# Reading a minibinder's interface with a nucleotidyltransferase

The target, a nucleotidyltransferase from the Patescibacteria group: MSKLEALFQQFQKAVARLKDVLEQEKNEYIRDSAIQRFEFTFDLSWKLIKTFLEENRGVICASPKGCFREAYAQSVLDYDEGWIEMTDTRNKTAHIYREELADEIYSKLSVYLNLFNELIEKLEKLSEN

The starting binder, 63 residues long: DEDEEEDEEEEALYEFVKEYIEEYLAENEDSNDPDLRTLRSYYNRFGDDPDTLVAIYLIFFDD

Co-folded model of the target and the binder:
Amino acid sequence: MSKLEALFQQFQKAVARLKDVLEQEKNEYIRDSAIQRFEFTFDLSWKLIKTFLEENRGVICASPKGCFREAYAQSVLDYDEGWIEMTDTRNKTAHIYREELADEIYSKLSVYLNLFNELIEKLEKLSEN
Amino acid sequence: DEDEEEDEEEEALYEFVKEYIEEYLAENEDSNDPDLRTLRSYYNRFGDDPDTLVAIYLIFFDD
């Protein structure tokens, strides 16, 4: 199994797990689990994009925001400021020391889930060719 | 034949990755680095799943 295939399979699993937890009734345990699943899913998303760009476009990127910008330039992603905002949200998860911050992050996760699903669809279409 | 060889190589990769991550976490046991806390959380949640553990290694240690 190639590195790209491994990352893509794990990303699909992570997205499914994030979707599942977001379908549950909110409480602090569900919220905290959803944030943890978001962290893992996000980390996979930009490593997946980085690997895809290197193998299929011959382009190197070295940071989440850099990879999302390059993915847009290479037509791997549609334009959406949400990818850049998601990076800022991910950085905040390292320092959640307030319930209000955790609730704020949680409230954004459904929108981020849509972006992750769009990435899956885009990569599936690109692999068909 | 080929399946046995690939299984041995995958098992060796899993064992290498597992030992690498465990040693790294042990060497940094007292660190408050947010990246280390994230790695520990992922390892605690997924460390017994070989495919996931390799993905964790790729996230943190492979550029």

The site is mostly helical. The target's Leu7, Phe40 and Leu44 offer hydrophobic surface, Glu39 and Asp43 are acidic, and Lys3, Lys13, Arg17, Arg37 and Lys47 are basic. All structures and outcomes here come from computer predictions, with nothing measured experimentally.

## The helices facing the target's Phe40

The binder's Thr38 grazes target Asp43 and Arg90, Phe46 and Ile56 rest on target Phe40, and Leu58 on target Leu7. What follows from valine in place of Thr38, lysine in place of Phe46, glutamate in place of Ile56 and arginine in place of Leu58?

Result: The mutant ranks far worse than the start, with no reliable pose. Three hydrophobic contacts become charged, probably a poor match for this surface.

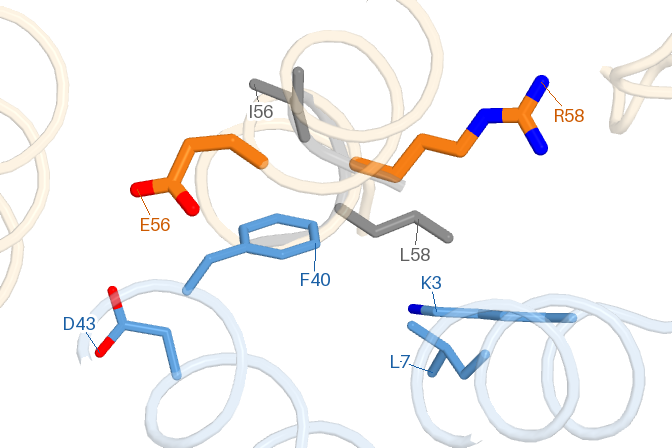
Arginine at 58 and glutamate at 56 near target Lys3, Leu7, Phe40 and Asp43, with old side chains gray, new ones orange and target residues blue. Throughout, dashed lines are the polar contacts of just the one model drawn; the text counts only contacts that most of the models share.

Tyr42 lies against target Glu39 and Phe40, hydrogen-bonding to their backbone and to Asp43. Ala55 touches target Gln10 and Leu44, Ile59 meets target Phe40, Asp43, Leu44 and Lys47, and Ser41 has no steady partner. How does the binder fare with methionine in place of Ser41, glutamine in place of Tyr42, glycine in place of Ala55 and valine in place of Ile59?

Result: It ranks far worse, and its placement is uncertain. Three contacting side chains shrink, which may leave gaps.

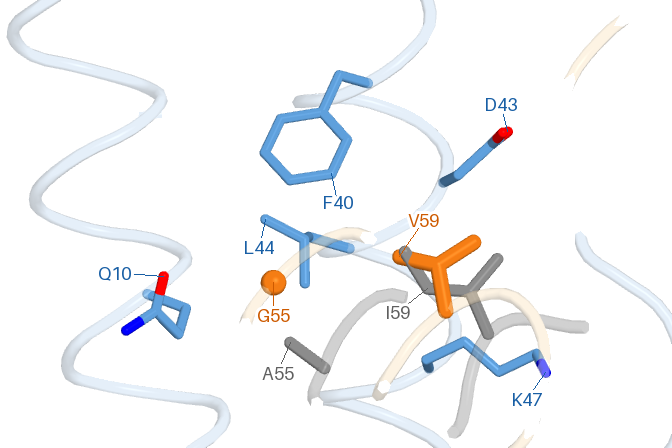
Valine at 59 and glycine at 55 near target Gln10, Phe40, Leu44 and Lys47.

Arg45 leans on target Gln36. What about asparagine in its place, with methionine in place of both Ile56 and Leu58 and tryptophan in place of Ile59, all around target Leu7 and Phe40?

Result: This ranks worse, without a dependable pose. Hydrophobic character alone may be insufficient if the shape changes.

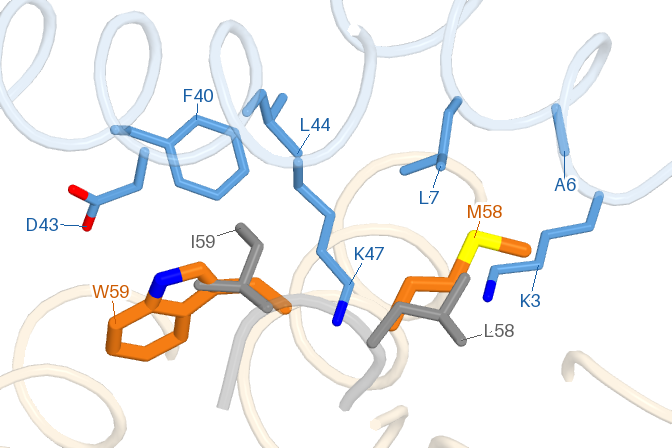
Tryptophan at 59 and methionine at 58 near target Leu7, Phe40 and Leu44.

Pro34 makes no lasting contact. Suppose methionine takes its place, with leucine in place of the hydrogen-bonding Tyr42, tyrosine in place of Arg45 and phenylalanine in place of Leu58. What happens?

Result: The mutant ranks worse and cannot be placed confidently. Leucine lacks tyrosine's hydroxyl, one possible cause among four mutations.

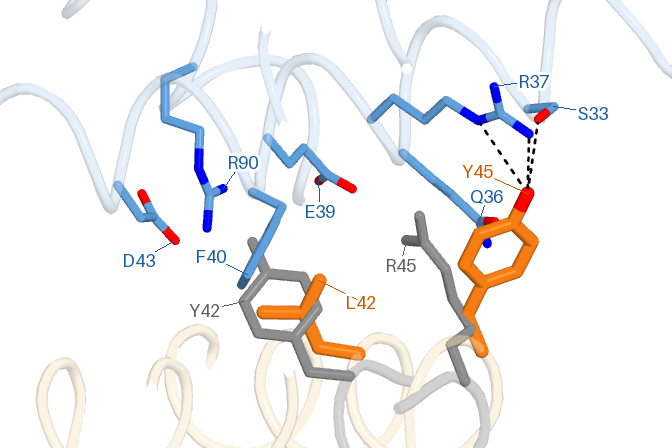
Leucine at 42 and tyrosine at 45 near target Gln36, Glu39, Phe40 and Asp43.

The binder's Arg37 also lacks a steady partner. What comes of methionine in its place, alanine in place of Pro34, and arginine in place of Tyr42 and Ile59, which both touch target Phe40 and Asp43?

Result: A far worse rank, with no trustworthy pose. Arginine could pair with an aspartate, but probably substitutes poorly for the hydrophobic packing.

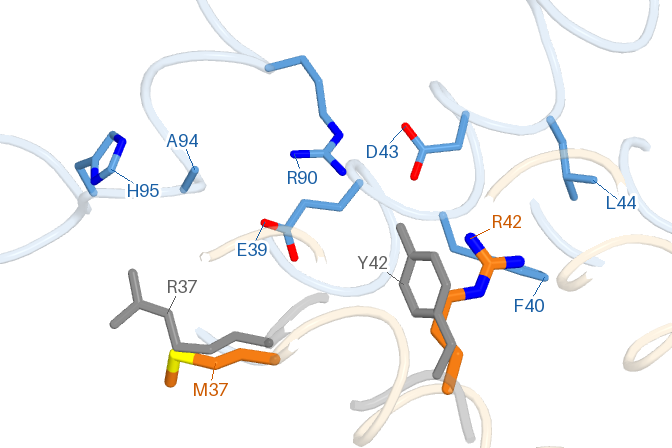
Arginine at 42 and methionine at 37, overlaid on the earlier pose near target Glu39, Phe40 and Asp43.

The terminal Asp63 brushes target Lys47 and Lys50. How does glutamine in its place do, alongside valine in place of Tyr42?

Result: The pair ranks far worse, leaving the pose unresolved. Since Asp63 contributes little contact, the lost tyrosine ring and hydroxyl are the likelier cause.

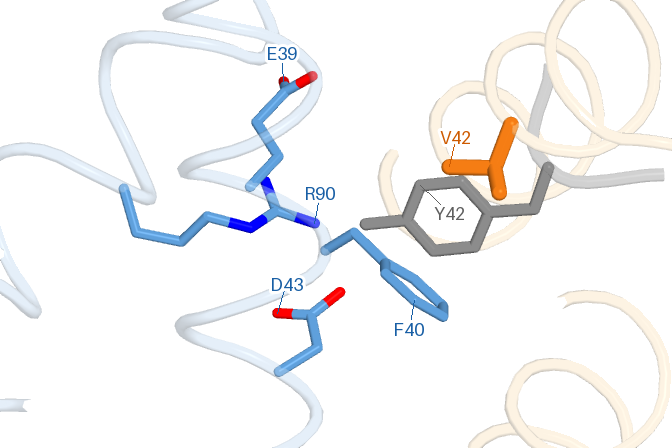
Valine at 42 near target Glu39, Phe40, Asp43 and Arg90.

## Around the target's Gln36 and Arg17

What does glycine in place of Arg45, the residue against target Gln36, do by itself?

Result: It ranks better and becomes the best design so far. Gly45 hardly touches Gln36, but binder Ser41 now hydrogen-bonds to that residue, and binder Asp49 forms a salt bridge with target Lys13. Removing a long, positive side chain near target Arg17 and Arg37 may let the helix settle closer.

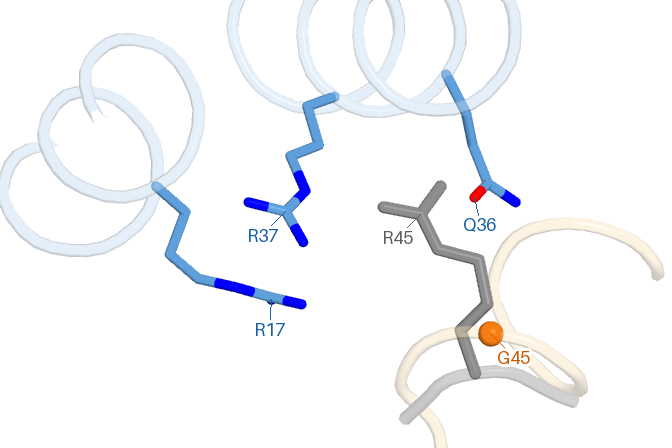
Glycine at 45 near target Arg17, Gln36 and Arg37.

Phe46 now contacts target Arg17, Gln36, Arg37 and Phe40. What if tyrosine goes in place of both Phe46 and the salt-bridging Asp49, with lysine in place of Tyr42 and tryptophan in place of Ile56, both beside target Phe40?

Result: The mutant ranks far worse, with no convincing pose. Lost polar bonds and added bulk could both contribute.

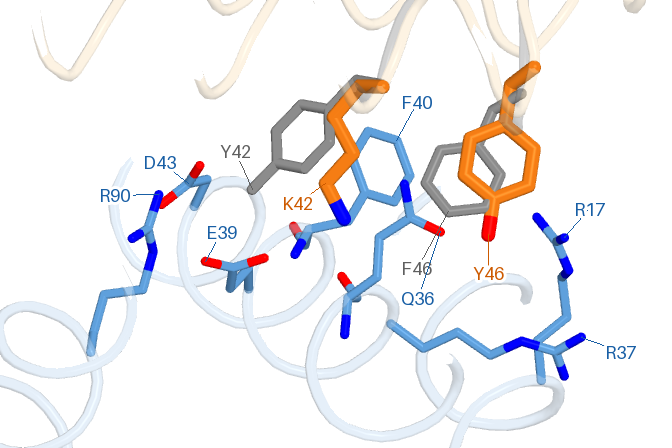
Lysine at 42 and tyrosine at 46, overlaid on the earlier pose near target Arg17, Gln36, Phe40 and Asp43.

Asp62 forms a salt bridge with target Lys3. What is the effect of glutamate in its place, together with tyrosine in place of Phe46?

Result: This ranks worse. Tyr46 hydrogen-bonds to target Arg17 and keeps Phe40 but stops packing against Gln36 and Arg37, while Glu62 only skims target Lys3 and Lys47. Binder Ser41 loses its backbone bond to Gln36, and Tyr42 its packing on target Glu39. One new bond apparently fails to offset these losses.

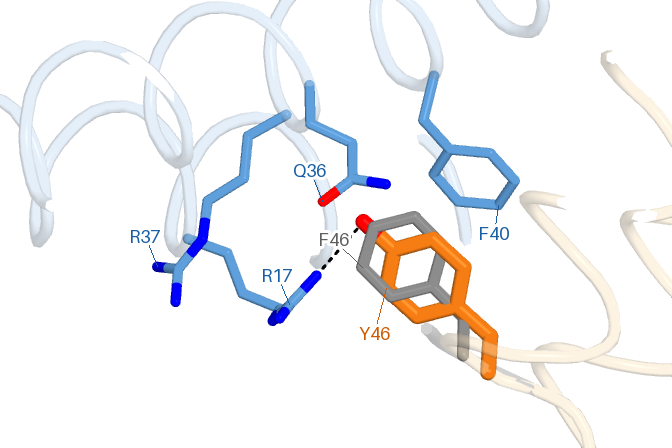
Tyrosine at 46 near target Arg17, Gln36, Arg37 and Phe40.

Thr52 hydrogen-bonds to target Gln10 and touches Phe40, while Glu19 has no regular contact. Where does a mutant land with aspartate in place of Thr52, proline in place of Glu19 and alanine in place of the salt-bridging Asp62?

Result: It ranks better, and all three mutations carry forward. Asp52 keeps the Phe40 contact and forms salt bridges with target Arg17 and Arg37. Binder Asp49 switches from target Lys13 to Arg17, and Asp51 pairs with Lys13. Pro19 stays off the interface and Ala62 merely grazes Lys3, so charge matching is the likely, though unisolated, explanation.

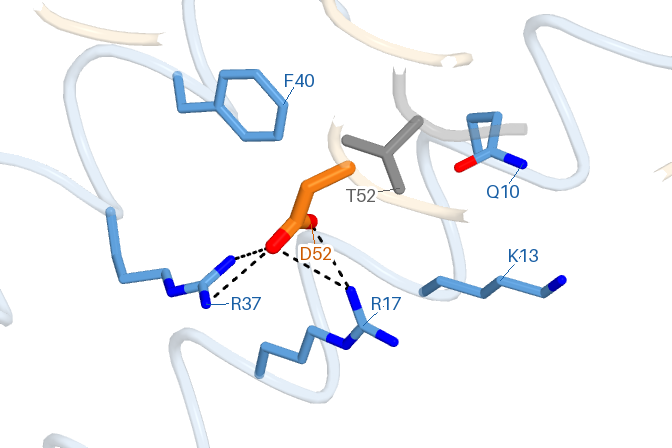
Aspartate at 52 near target Gln10, Lys13, Arg17, Arg37 and Phe40.

## Near the target's Gln10 and Leu44

Ala55 sits against target Gln10, Phe40 and Leu44, and Ile56 against Phe40. What happens with asparagine in place of Ala55 and tyrosine in place of Ile56?

Result: The rank is far worse and the pose doubtful. Both replacements are larger and more polar, probably crowding a snug hydrophobic patch.

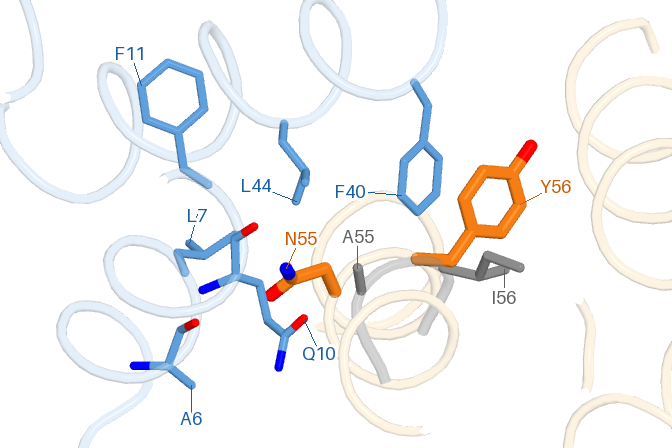
Asparagine at 55 and tyrosine at 56, overlaid on the earlier pose near target Gln10, Phe40 and Leu44.

Asp51 has salt bridges to target Lys13 and Arg17. How does serine in its place compare?

Result: It ranks about the same and is not kept. Ser51 makes only slight contact, while binder Glu10 gains a hydrogen bond to target Gln10. These salt bridges seem dispensable, perhaps because neighboring aspartates still supply negative charge.

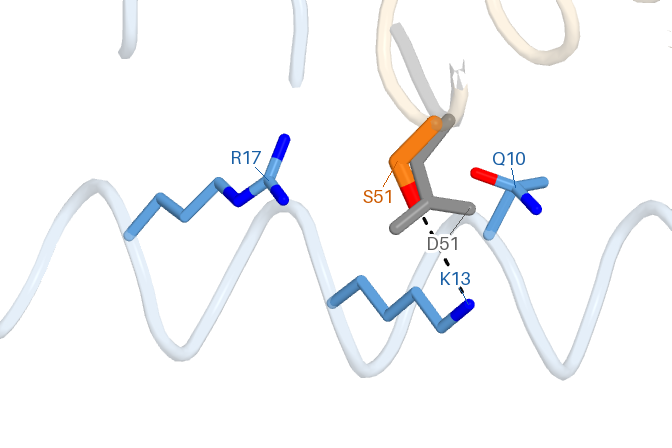
Serine at 51 near target Gln10, Lys13 and Arg17.

Tyr42 now also hydrogen-bonds to target Arg90. What follows from asparagine in its place, glutamine in place of Asp49 (paired with target Arg17), phenylalanine in place of Ala55 and serine in place of the lightly touching Ala62?

Result: The mutant ranks far worse and adopts a different pose. Asn42 lies on target Leu44, Phe55 on target Met1 and Gln10, Gln49 loses steady contact, and Ser62 still grazes target Lys3. Losing the tyrosine and enlarging position 55 plausibly dislodges the binder.

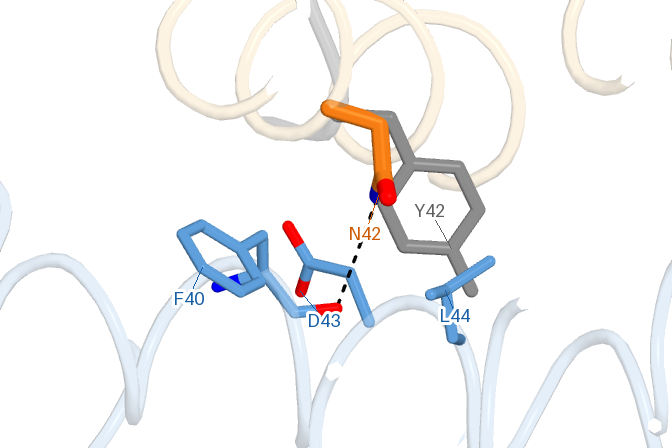
Asparagine at 42 near target Phe40, Asp43 and Leu44, with the old binder overlaid on the mutant's pose.

## The rim and the center

The binder's Glu6 has no consistent partner. What does arginine in its place do?

Result: The rank is essentially unchanged, so Glu6 stays. Arg6 brushes target Met1, and binder Tyr42 adds contact with target Gln36. Charge at this peripheral position seems to matter little.

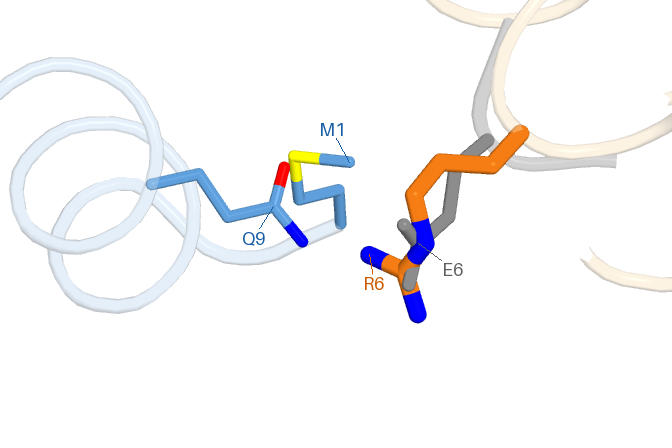
Arginine at 6 near target Met1 and Gln9.

The binder's Glu10 lightly touches target Gln9, and Gly45 target Gln36. What about leucine in place of Glu10 and alanine in place of Gly45?

Result: The pair ranks better, giving a new best design so far. Leu10 skims target Gln10 and Lys13, and Ala45 still hardly meets Gln36, so contacts explain little. Alanine may steady the helix while remaining small.

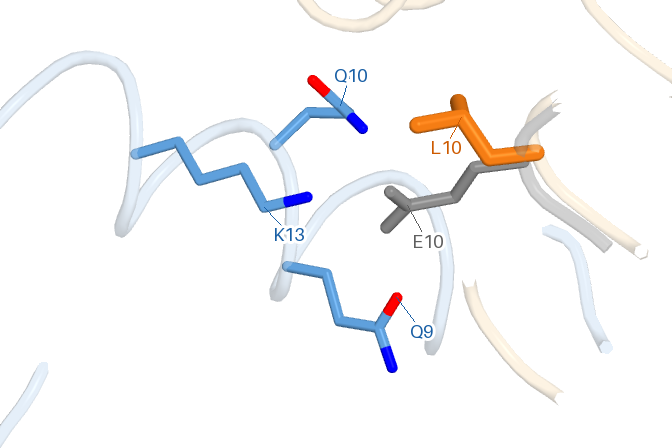
Leucine at 10 near target Gln9, Gln10 and Lys13.

Tyr42, Phe46 and Ala55 all touch target Phe40, and Ala62 now has a backbone hydrogen bond to target Lys3. How does the binder respond to phenylalanine in place of Tyr42, isoleucine in place of Phe46 and Ala55, and serine in place of Ala62?

Result: It ranks far worse, with no settled pose. The missing hydroxyl at 42, lost ring at 46 and extra bulk at 55 are all plausible causes.

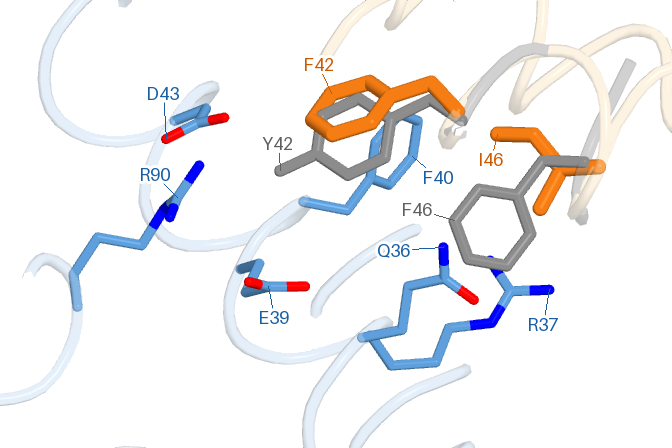
Phenylalanine at 42 and isoleucine at 46, overlaid on the earlier pose near target Gln36, Arg37, Phe40 and Asp43.

The binder's Val17, Tyr20, Pro34 and Leu36 make no steady target contacts. What comes of leucine in place of Val17, phenylalanine in place of Tyr20, glutamate in place of Pro34 and methionine in place of Leu36?

Result: The mutant ranks better and is kept. Only Glu34 reaches the target, grazing Ala94 and His95. Contacts hardly account for the gain, which may reflect the binder's own folding.

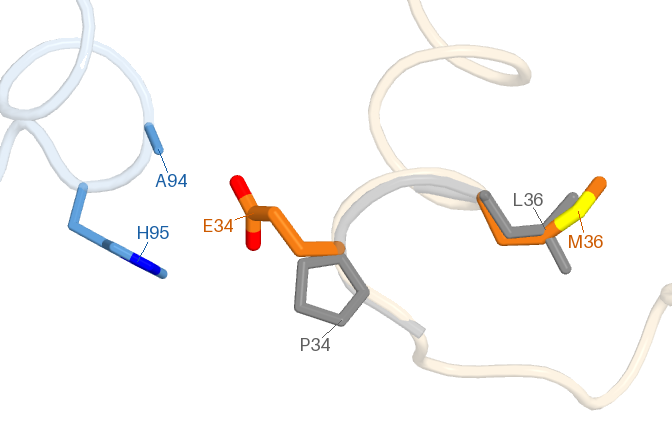
Glutamate at 34 and methionine at 36 near target Ala94 and His95.

## What this target wants

This last mutant is the best overall, ranking far better than the start with a confidently predicted interface: DEDEEEDEELEALYEFLKPFIEEYLAENEDSNDEDMRTLRSYYNAFGDDPDDLVAIYLIFFAD

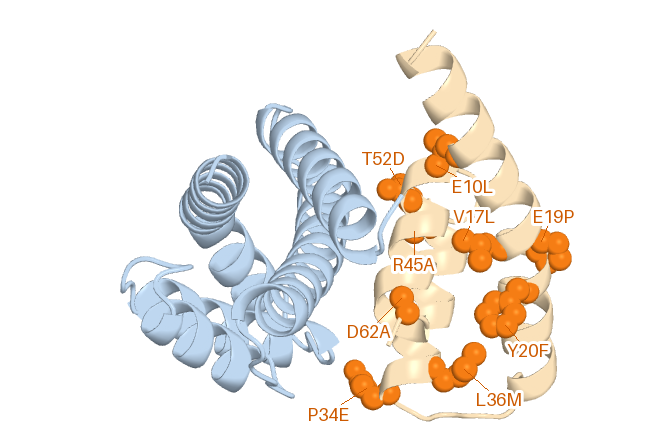
The final complex, with the target pale blue, the binder pale orange and side chains that differ from the start as orange spheres.

The predictions favor a close hydrophobic fit around the target's Phe40, Leu44 and Leu7, supplied by binder Phe46, a small Ala55, and aliphatic Ile56, Leu58 and Ile59. Tyr42 adds both a ring and hydrogen bonds, reaching target Asp43, Arg90 and the backbone of Glu39 and Phe40. Every mutant replacing it ranks worse or far worse, though each carries other mutations too.

Around this core, the predictions favor a small residue at 45, with Ser41 bonding to target Gln36, and acids facing the basic rim. Binder Asp49 and Asp52 pair with target Arg17, Asp52 also with Arg37, and Asp63 with Lys3 and Lys47, while Asp51 appears optional. They argue against charges in the hydrophobic core, added bulk at 55, 56 or 59, and giving up Tyr42.